# Mutating an antibody Fv against a YbaY family lipoprotein

The binder covers a surface of loops and adjoining strands on a YbaY family lipoprotein from Bradyrhizobium. Valines, a proline and aromatic side chains offer nonpolar packing there, while arginines and exposed backbone offer polar partners.

Target sequence: MEITGTLRVTDRGEVGALRGIVRLEDVTLADARSRVIATGPIVLQQGEDEGRFSISIPDDIERRAQYILSARLEGEHLQTGRACVFGTVVAYPWQPHDPPQDHLIVARRWTRQSN

Starting Fv: VH: QVQLQQSGAELVKPGASVKLSCKASGYTSTDLIMYWVKQRPGQGLEWIGEIFVEEGDTNFNEKFKSKATLTVDKSSSTAYMQLSSLTSEDSAVYYCTRLGRKMYWGQGTLVTVSA VL: DIQMTQSPASLSVSVGETVTITCRASENIINLVAWYQQKQGKSPQLLVYASSRLQDGVPSRFSGSGSGTQYSLKINSLQSEDFGSYYCQHMFTLPWTFGGGTKLEIK

Here is the predicted structure of the unmutated complex.
Amino acid sequence: MEITGTLRVTDRGEVGALRGIVRLEDVTLADARSRVIATGPIVLQQGEDEGRFSISIPDDIERRAQYILSARLEGEHLQTGRACVFGTVVAYPWQPHDPPQDHLIVARRWTRQSN
Amino acid sequence: QVQLQQSGAELVKPGASVKLSCKASGYTSTDLIMYWVKQRPGQGLEWIGEIFVEEGDTNFNEKFKSKATLTVDKSSSTAYMQLSSLTSEDSAVYYCTRLGRKMYWGQGTLVTVSA
Amino acid sequence: DIQMTQSPASLSVSVGETVTITCRASENIINLVAWYQQKQGKSPQLLVYASSRLQDGVPSRFSGSGSGTQYSLKINSLQSEDFGSYYCQHMFTLPWTFGGGTKLEIK
């Protein structure tokens, strides 16, 4: 089965194309590193604030686990060439028995623009 | 279970500075933001600014950019907010909030600015 | 900055009644709204995120809804433990501003 949706980036600024991944993570154990269950690629061309993603999910996924969607993207500042990182900063919970829906997740800039 | 323990109440004079602390105990995860919220008595909540715990990068509400300084000491799992040039308008309860896989709030620190 | 206009500012209601609190954003915030409950002397607690998703452990009598610029928190069949203050917050562009709050008094 698939998880589909839109990744929207805010605070884009003068950054070129963004490339990265959207992840489904098992976060059941709050005191442990999450486990990445599945990923999908995400690309936003220069000037695009949104991109579509799709993640293929194993049919035998554990129904009692707690999951979140997350994303991390990288690009370069158009004028300086410095690396810029964008990513999700809030949890986007997902459950295997949720009704089918198109998800919306938002990534923000993690790295400073002027540093 | 993560808990955020904030430093104790402060009574300070106008023009002084104060440094508030927010210690995470229990388990912590990577890729977290700590952000700070101001609440004046009988009034609403204001978002002050944020710090990315691992990278140390900050973003501020423009209203507070010259008022607040955010730092983190990763070895002690403690975030700090320094408030400078205090006035009576700075008298409030200040909360720290940690975002990651879950949201956690500190218990608040009362700051009273009195001549 | 995006402004969040919350109403009503206060409300006095009886146990068992249904309450709706609203927030209007000054621009489209694409469902990136959280709702908080704050009881006297305590820090805020998350009730709803992403406009309509209920935080784990929150009673099903709470629900969130809305889109675009208009969002609501609904409390069905109020319980005595529901008194306190309620806040919305958008989590779209920085700063992540809050609504002015609603004080809910139970009689």
């Amino acid at each position: 089965m698939e998880i589909t949706g839109t990744l929207r980036v805010t605070d884009r600024g003068e950054v070129g194309a963004l490339r990265g991944i959207v992840r489904l993570e098992d976060v059941t154990l709050a005191d442990a590193r999450s486990r990445v269950i599945a990923t999908g690629p995400i690309v936003l061309q220069q000037g695009e604030d949104e991109g579509r993603f799709s993640i293929s999910i194993p049919d035998d996924i554990e129904r009692r686990a707690q999951y979140i969607l997350s994303a991390r993207l990288e690009g370069e500042h158009l004028q300086t060439g410095r690396a810029c990182v964008f990513g999700t900063v809030v949890a986007y919970p997902w459950q295997p028995h949720d009704p089918p829906q198109d998800h919306l997740i938002v990534a923000r800039r993690w790295t400073r623009q002027s540093n | 279970q993560v808990q955020l323990q904030q430093s104790g109440a402060e009574l300070v004079k106008p023009g002084a500075s104060v440094k508030l602390s927010c210690k995470a105990s229990g388990y912590t995860s990577t890729d977290l933001i700590m952000y700070w919220v101001k609440q004046r008595p009988g009034q609403g909540l204001e978002w002050i600014g944020e710090i990315f715990v691992e990278e140390g990068d900050t973003n501020f509400n423009e209203k507070f950019k010259s008022k607040a300084t955010l730092t983190v000491d990763k070895s002690s799992s403690t975030a700090y907010m320094q408030l400078s040039s205090l006035t009576s308008e700075d008298s409030a309860v200040y909360y720290c909030t940690r975002l990651g896989r879950k949201m956690y709030w500190g218990q608040g620190t009362l700051v009273t600015v009195s001549a | 900055d995006i402004q969040m206009t919350q109403s009503p500012a206060s409300l006095s209601v009886s146990v068992g009644e249904t309450v709706t609190i609203t927030c209007r954003a000054s621009e489209n915030i694409i469902n990136l709204v959280a709702w908080y409950q704050q009881k006297q002397g305590k820090s805020p607690q998350l009730l709803v995120y992403a406009s309509s998703r209920l935080q784990d452990g929150v009673p099903s009598r709470f629900s969130g809804s809305g889109s675009g610029t208009q969002y609501s928190l609904k409390i069905n069949s109020l319980q005595s433990e529901d008194f306190g203050s309620y806040y919305c917050q958008h989590m779209f562009t920085l700063p992540w501003t809050f609504g002015g709050g609603t004080k809910l008094e139970i009689k």

The binding outcomes rest on computed assessments of predicted structures, and neither is measured. Heavy- and light-chain residues carry the prefixes H: and L:, and unprefixed residues belong to the target. Numbering is sequential along each chain. Each design is compared with its parent, the best design so far.

## Design 1: H:Lys102Gly and L:Arg53Thr

When H:Lys102Gly and L:Arg53Thr are introduced into the starting Fv, predicted binding weakens. In the parent, H:Lys102 in CDR-H3 only grazes Gln66, and L:Arg53 in CDR-L2 only grazes Pro93. The variant cannot be placed reliably on the target. Such faint contacts do not explain the loss, and neither mutation can be blamed individually. Both are dropped.

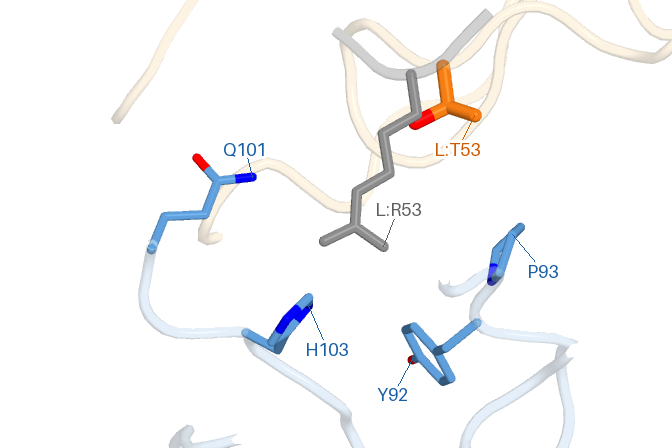
L:Arg53Thr near target Tyr92 and Pro93, with the old side chain gray, the new one orange and target residues blue. Throughout, dashed lines are the polar contacts of just the one model drawn; some don't hold up in repeat predictions, and the text doesn't count them.

## Design 2: L:Trp96Asp

With L:Trp96Asp, predicted binding goes down sharply. The parent's CDR-L3 tryptophan lies against Val89, Val90 and Arg108, whereas the variant has no dependable bound arrangement. Aspartate could in principle pair with arginine, but a small charged group is probably a poor substitute for a broad ring covering valines. Tryptophan stays.

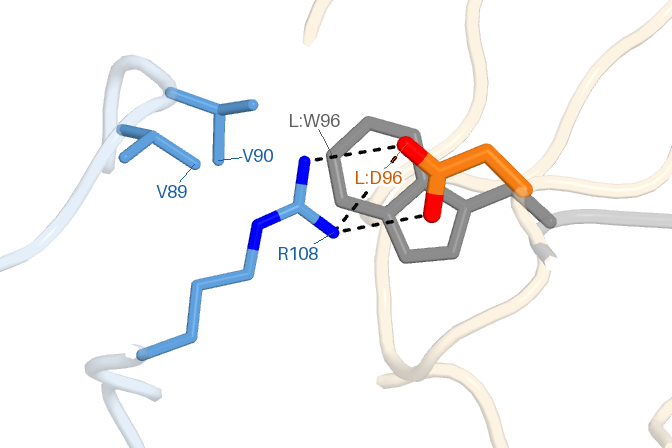
L:Trp96Asp with target Val89, Val90 and Arg108.

## Design 3: L:Phe92Trp

Given L:Phe92Trp, the variant is expected to fall short of the parent in binding. The larger CDR-L3 ring keeps phenylalanine's contacts with Arg8 and Thr10 and adds Val106. Elsewhere, H:Asp57 loses its salt bridge to Arg112. The extra bulk may shift the Fv slightly, offsetting the added packing. The parent is kept.

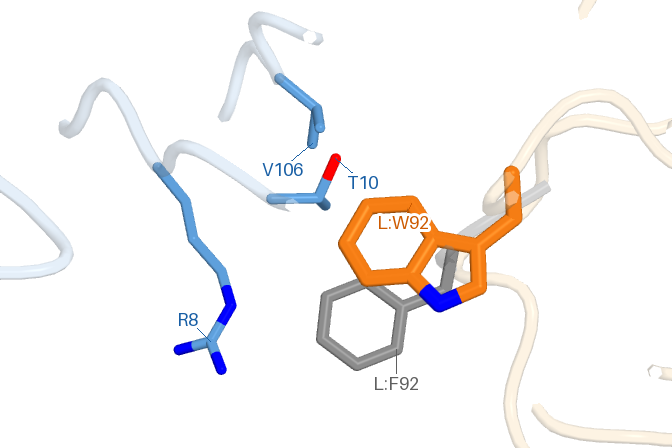
L:Phe92Trp with target Arg8, Thr10 and Val106.

## Design 4: L:Asp56Arg

For the L:Asp56Arg variant, predicted binding strength holds about level. Either side chain at this CDR-L2 position only brushes Gln66, which may be why reversing the charge matters so little. H:Asp57 loses its packing on Thr111 and Arg112 and its hydrogen bond to the Arg112 backbone, at no evident net cost. The mutation is not carried forward.

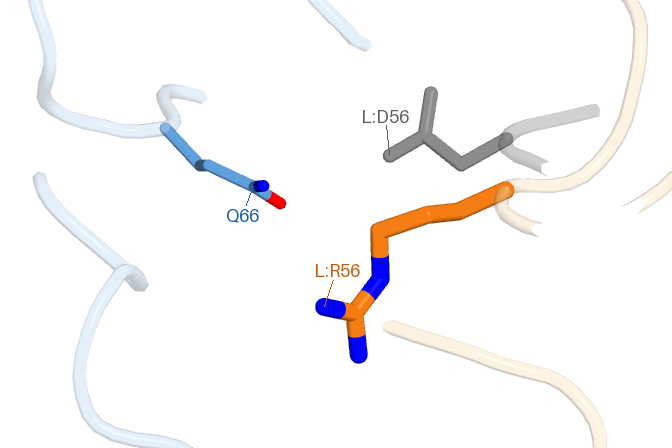
L:Asp56Arg with target Gln66.

## Design 5: H:Arg101His and L:Arg53His

When H:Arg101His and L:Arg53His enter the parent, predicted binding improves. In CDR-H3, histidine keeps arginine's packing on Val27 but gives up its hydrogen bonds to the backbone of Leu29, Ala30 and Ala32. In CDR-L2, histidine settles against Pro93, which arginine hardly reached.

The wider interface also changes. H:Tyr27 gains packing on Ala32 and Arg33, and H:Lys102 gains a hydrogen bond to Gln66. Meanwhile, H:Ile33 leaves Val89, and H:Asp57 loses its packing and salt bridge with Arg112. Compact rings may suit valine and proline better than long charged chains do, although the credit belongs to the pair. This design becomes the parent.

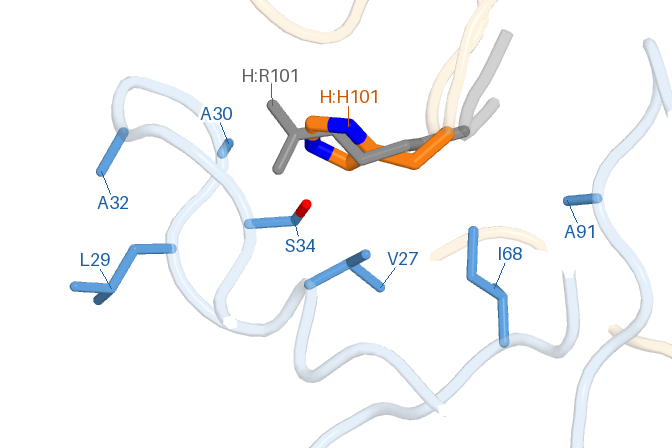
H:Arg101His with target Val27, Leu29, Ala30 and Ala32.

## Design 6: L:Leu32Val

With L:Leu32Val, computed binding goes down. Leucine in CDR-L1 spans target Tyr92 and Val106, while valine touches only Tyr92. The shorter, beta-branched side chain probably fills this space less well, and new packing of H:His101 on Ile68 does not compensate. Leucine stays.

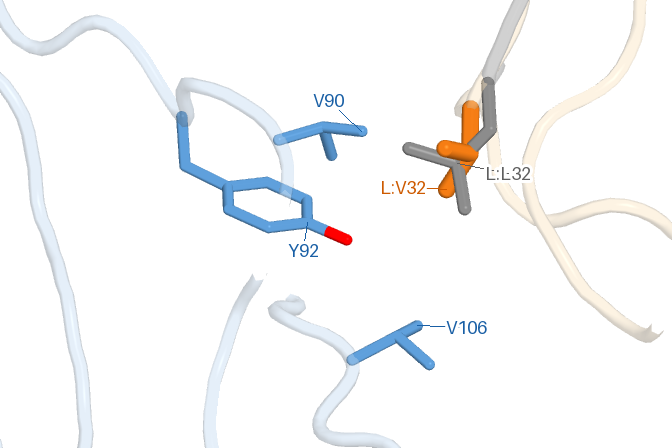
L:Leu32Val with target Val90, Tyr92 and Val106.

## Design 7: L:Leu32Trp

Given L:Leu32Trp, the variant is expected to bind far less well than the parent. Leucine's fit against target Tyr92 and Val106 gives way to a complex with no trustworthy orientation. The indole may be too large for the space. Together with the valine result, this suggests a site that selects for size and shape as well as hydrophobicity. The parent is unchanged.

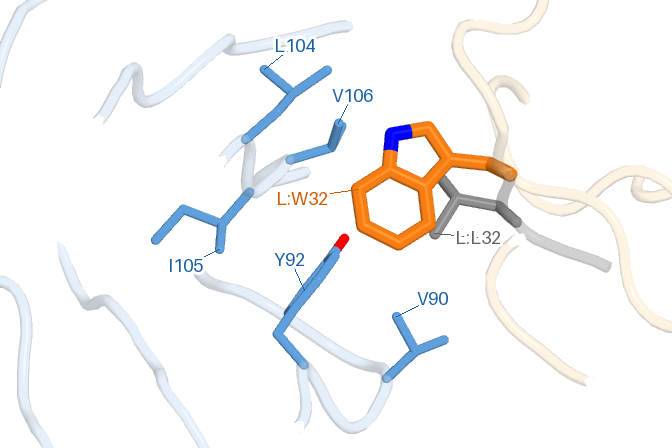
L:Leu32Trp with target Val90, Tyr92, Leu104 and Val106.

## Design 8: H:Glu50Asp and H:Tyr104Glu

For the variant with H:Glu50Asp and H:Tyr104Glu, predicted binding strength shrinks greatly. In the parent, H:Glu50 in CDR-H2 forms a salt bridge with Arg108, and H:Tyr104 in CDR-H3 skims Ala30. The variant's placement is too uncertain to show contacts. Aspartate keeps the charge but may be too short for the bridge, while replacing tyrosine with an acid could disturb CDR-H3. The two effects cannot be separated, and both mutations are dropped.

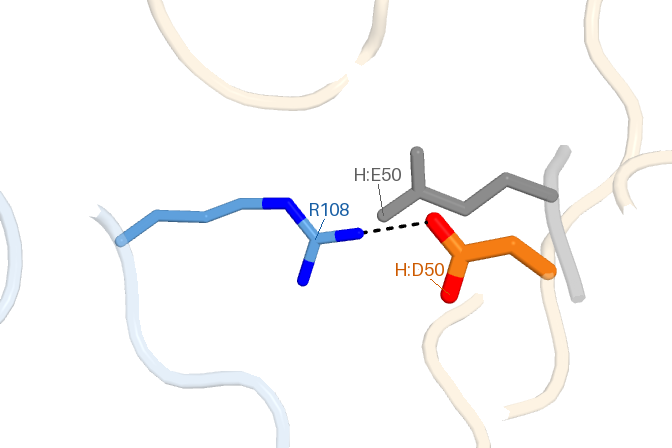
H:Glu50Asp with target Arg108.

## Design 9: L:His53Asn and L:Asp56Ser

When L:His53Asn and L:Asp56Ser are made together, modelled binding weakens. Asparagine still rests on Pro93. However, L:Asp56 hydrogen-bonds to Gln66 in this parent, and serine has no lasting target contact. The bond from H:Lys102 to Gln66 also disappears. Losing these polar links is a plausible cause, though the change at L:53 may contribute. Neither mutation is kept.

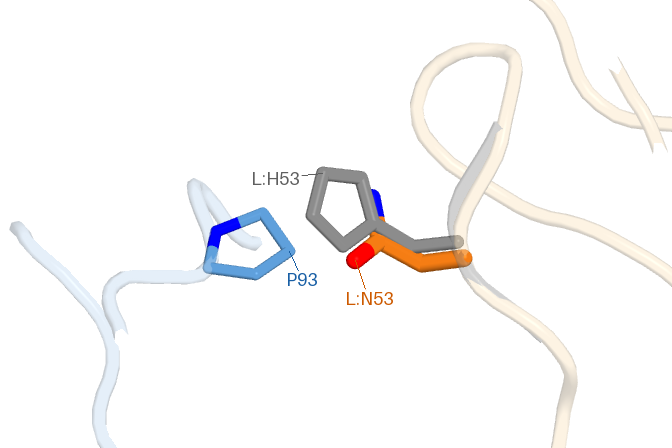
L:His53Asn with target Pro93.

## Design 10: H:Glu55Ser

With H:Glu55Ser, predicted binding goes up. Glutamate and serine in CDR-H2 both make only glancing contact with Trp110, and H:Asp57 loses its packing on Thr111. The contacts do not explain the gain. One possibility is that a small neutral residue sits more comfortably in this acidic loop. This design becomes the parent.

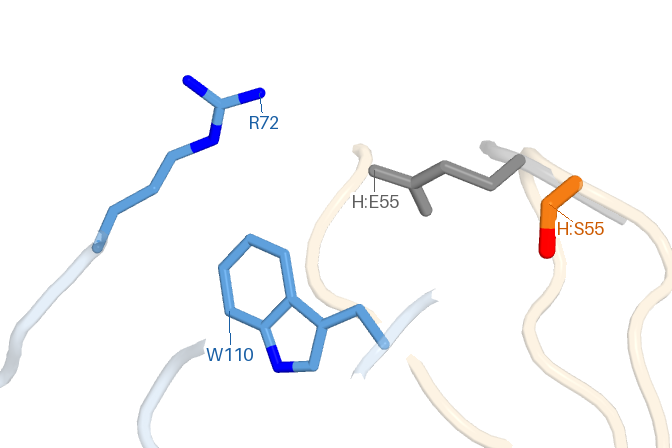
H:Glu55Ser with target Arg72 and Trp110.

## Design 11: L:Phe92Tyr

Given L:Phe92Tyr, the variant is expected to surpass the parent in binding. In this parent, phenylalanine packs only on Val106. Tyrosine keeps that contact, packs on Thr10 and hydrogen-bonds to Arg8. L:Thr93 also gains packing on Thr10, as does H:Asp57 on Arg112. The hydroxyl plausibly gives the arginine a polar partner without the bulk that tryptophan brought in design 3. This design is the new parent.

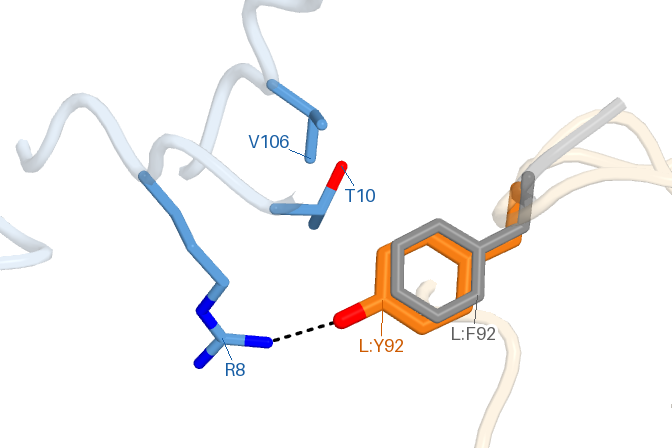
L:Phe92Tyr with target Arg8, Thr10 and Val106.

## Design 12: L:Ile30Tyr

For the L:Ile30Tyr variant, computed binding strength falls. Isoleucine in CDR-L1 packs on Leu104. Tyrosine does too, and it also packs against Arg8 and hydrogen-bonds to it. L:Leu32 gains Val106, and L:Trp96 gains Arg108. These added contacts leave the decline unexplained, though a second ring near Arg8 might crowd L:Tyr92. Isoleucine stays.

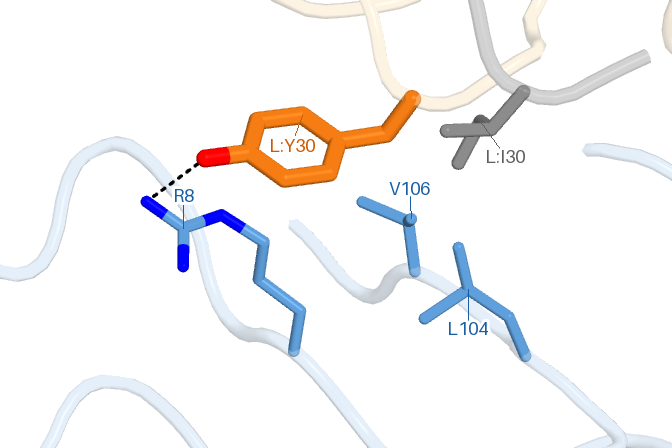
L:Ile30Tyr with target Arg8, Leu104 and Val106.

## Design 13: H:Tyr27Trp

When H:Tyr27Trp is introduced, predicted binding is essentially unchanged. The CDR-H1 tyrosine lies against Asp31, Ala32 and Arg33 and hydrogen-bonds to the Arg33 backbone. Tryptophan has no persistent target contact, while H:His101 picks up Ile68. Either that packing compensates or the tyrosine contributes less than its contacts suggest. The parent is kept.

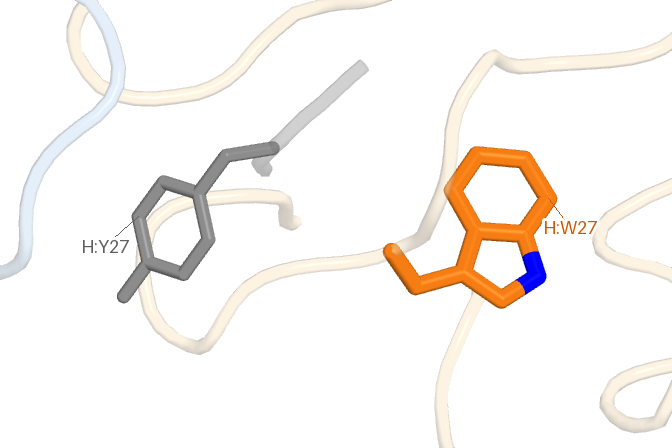
H:Tyr27Trp, with the old binder laid onto the new pose and no target residue close enough to draw.

## Design 14: H:Asp31Glu and L:Leu32Asn

With H:Asp31Glu and L:Leu32Asn, modelled binding goes down. In CDR-H1, glutamate reaches Trp110, where aspartate had no stable contact. In CDR-L1, asparagine replaces leucine's packing on target Tyr92 with a hydrogen bond. An amide may be a poor trade for nonpolar packing, consistent with the earlier preference for leucine, but the paired mutations leave the cause open. Both are dropped.

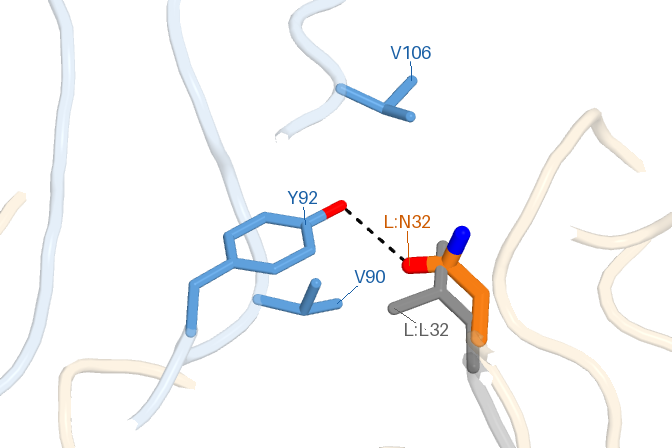
L:Leu32Asn with target Val90, Tyr92 and Val106.

## Design 15: L:Met91Leu

Given L:Met91Leu, the variant is expected to roughly equal the parent in binding. Both CDR-L3 side chains pack on Val90, and H:His101 adds contact with Ile68. The valine seems to accept either of these similarly sized hydrophobic partners. Methionine is retained.

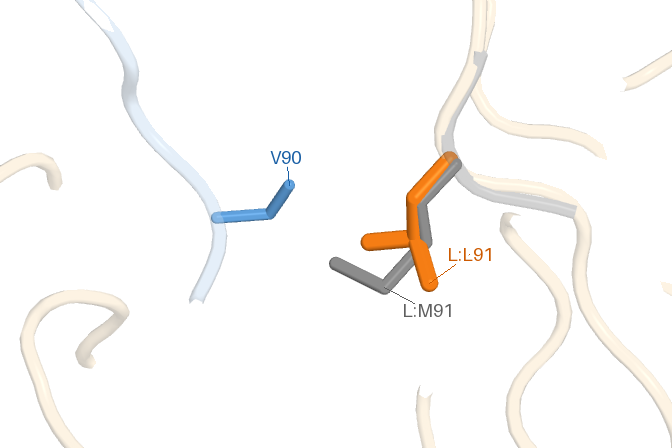
L:Met91Leu with target Val90.

## Design 16: H:Glu50Leu

For the H:Glu50Leu variant, predicted binding strength drops steeply. The salt bridge to Arg108 vanishes, and leucine finds no consistent contact in its place. H:His101 again gains Ile68 without rescuing the design. This single mutation isolates the importance of H:Glu50, whose carboxylate probably balances the arginine's charge within the interface. Glutamate stays.

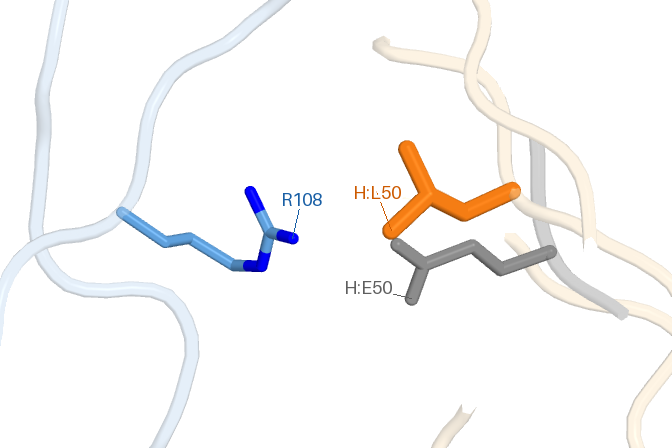
H:Glu50Leu with target Arg108.

## Design 17: H:Ile33Phe and L:Ile30Tyr

When H:Ile33Phe and L:Ile30Tyr are combined, predicted binding weakens greatly. Phenylalanine in CDR-H1 packs on Val89, as isoleucine did. L:Tyr30 keeps Leu104 and adds packing on Arg8, without the hydrogen bond seen in design 12. L:Leu32 gains Val106, while L:Ala50 loses Pro93. L:Ile30Tyr alone cost less in the same parent, so the phenylalanine probably adds to the loss, perhaps through its bulk. Neither mutation is kept.

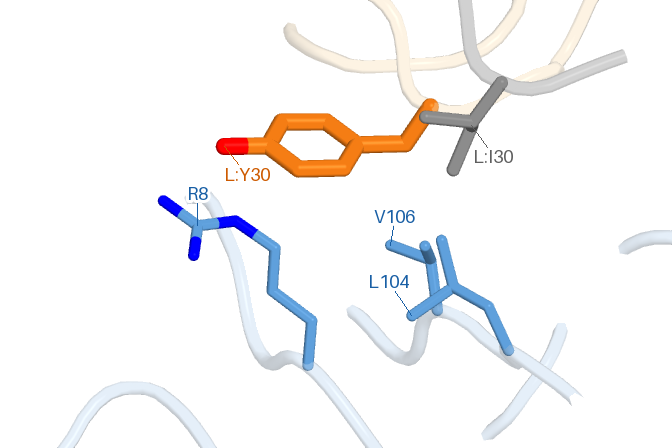
L:Ile30Tyr with target Arg8, Leu104 and Val106.

## The resulting Fv

Design 11 is the best overall, carrying H:Glu55Ser, H:Arg101His, L:Arg53His and L:Phe92Tyr. It is predicted to bind far better than the starting Fv, and its interface is modelled with confidence.

Final Fv: VH: QVQLQQSGAELVKPGASVKLSCKASGYTSTDLIMYWVKQRPGQGLEWIGEIFVESGDTNFNEKFKSKATLTVDKSSSTAYMQLSSLTSEDSAVYYCTRLGHKMYWGQGTLVTVSA VL: DIQMTQSPASLSVSVGETVTITCRASENIINLVAWYQQKQGKSPQLLVYASSHLQDGVPSRFSGSGSGTQYSLKINSLQSEDFGSYYCQHMYTLPWTFGGGTKLEIK

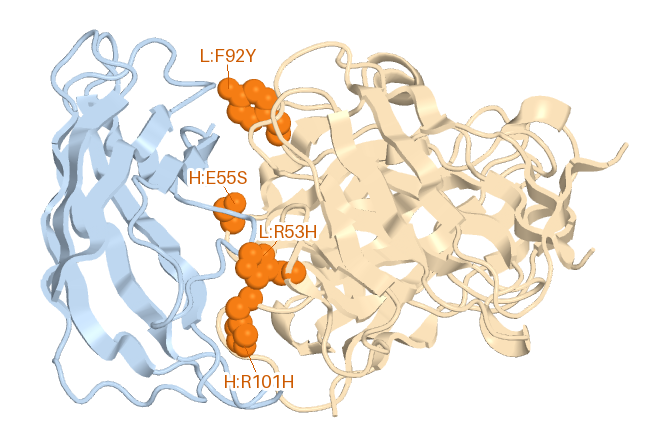
The whole final complex, with the target pale blue, the binder pale orange and side chains that differ from the start as orange spheres.

## What this target wants from a binder

The predictions most clearly favor glutamate at H:50 to pair with Arg108, and tryptophan at L:96 to cover Val89 and Val90. Around these, they favor moderately sized hydrophobic side chains: isoleucine at H:33 on Val89, isoleucine at L:30 on Leu104, leucine at L:32 on target Tyr92, and methionine or leucine at L:91 on Val90.

At L:92, they favor tyrosine, which combines packing on Thr10 and Val106 with a hydrogen bond to Arg8. Histidines at H:101 and L:53, facing Val27 and Pro93, are favored as a pair, and serine is preferred to glutamate at H:55. The hydrogen bonds from H:Lys102 and L:Asp56 to Gln66 look worth keeping, though the evidence is less direct.

The predictions disfavor losing the Arg108 salt bridge, putting aspartate at L:96, shortening L:32, and placing bulkier rings at L:30, L:32, L:92 or probably H:33. Added contacts alone do not reliably improve predicted binding on this surface.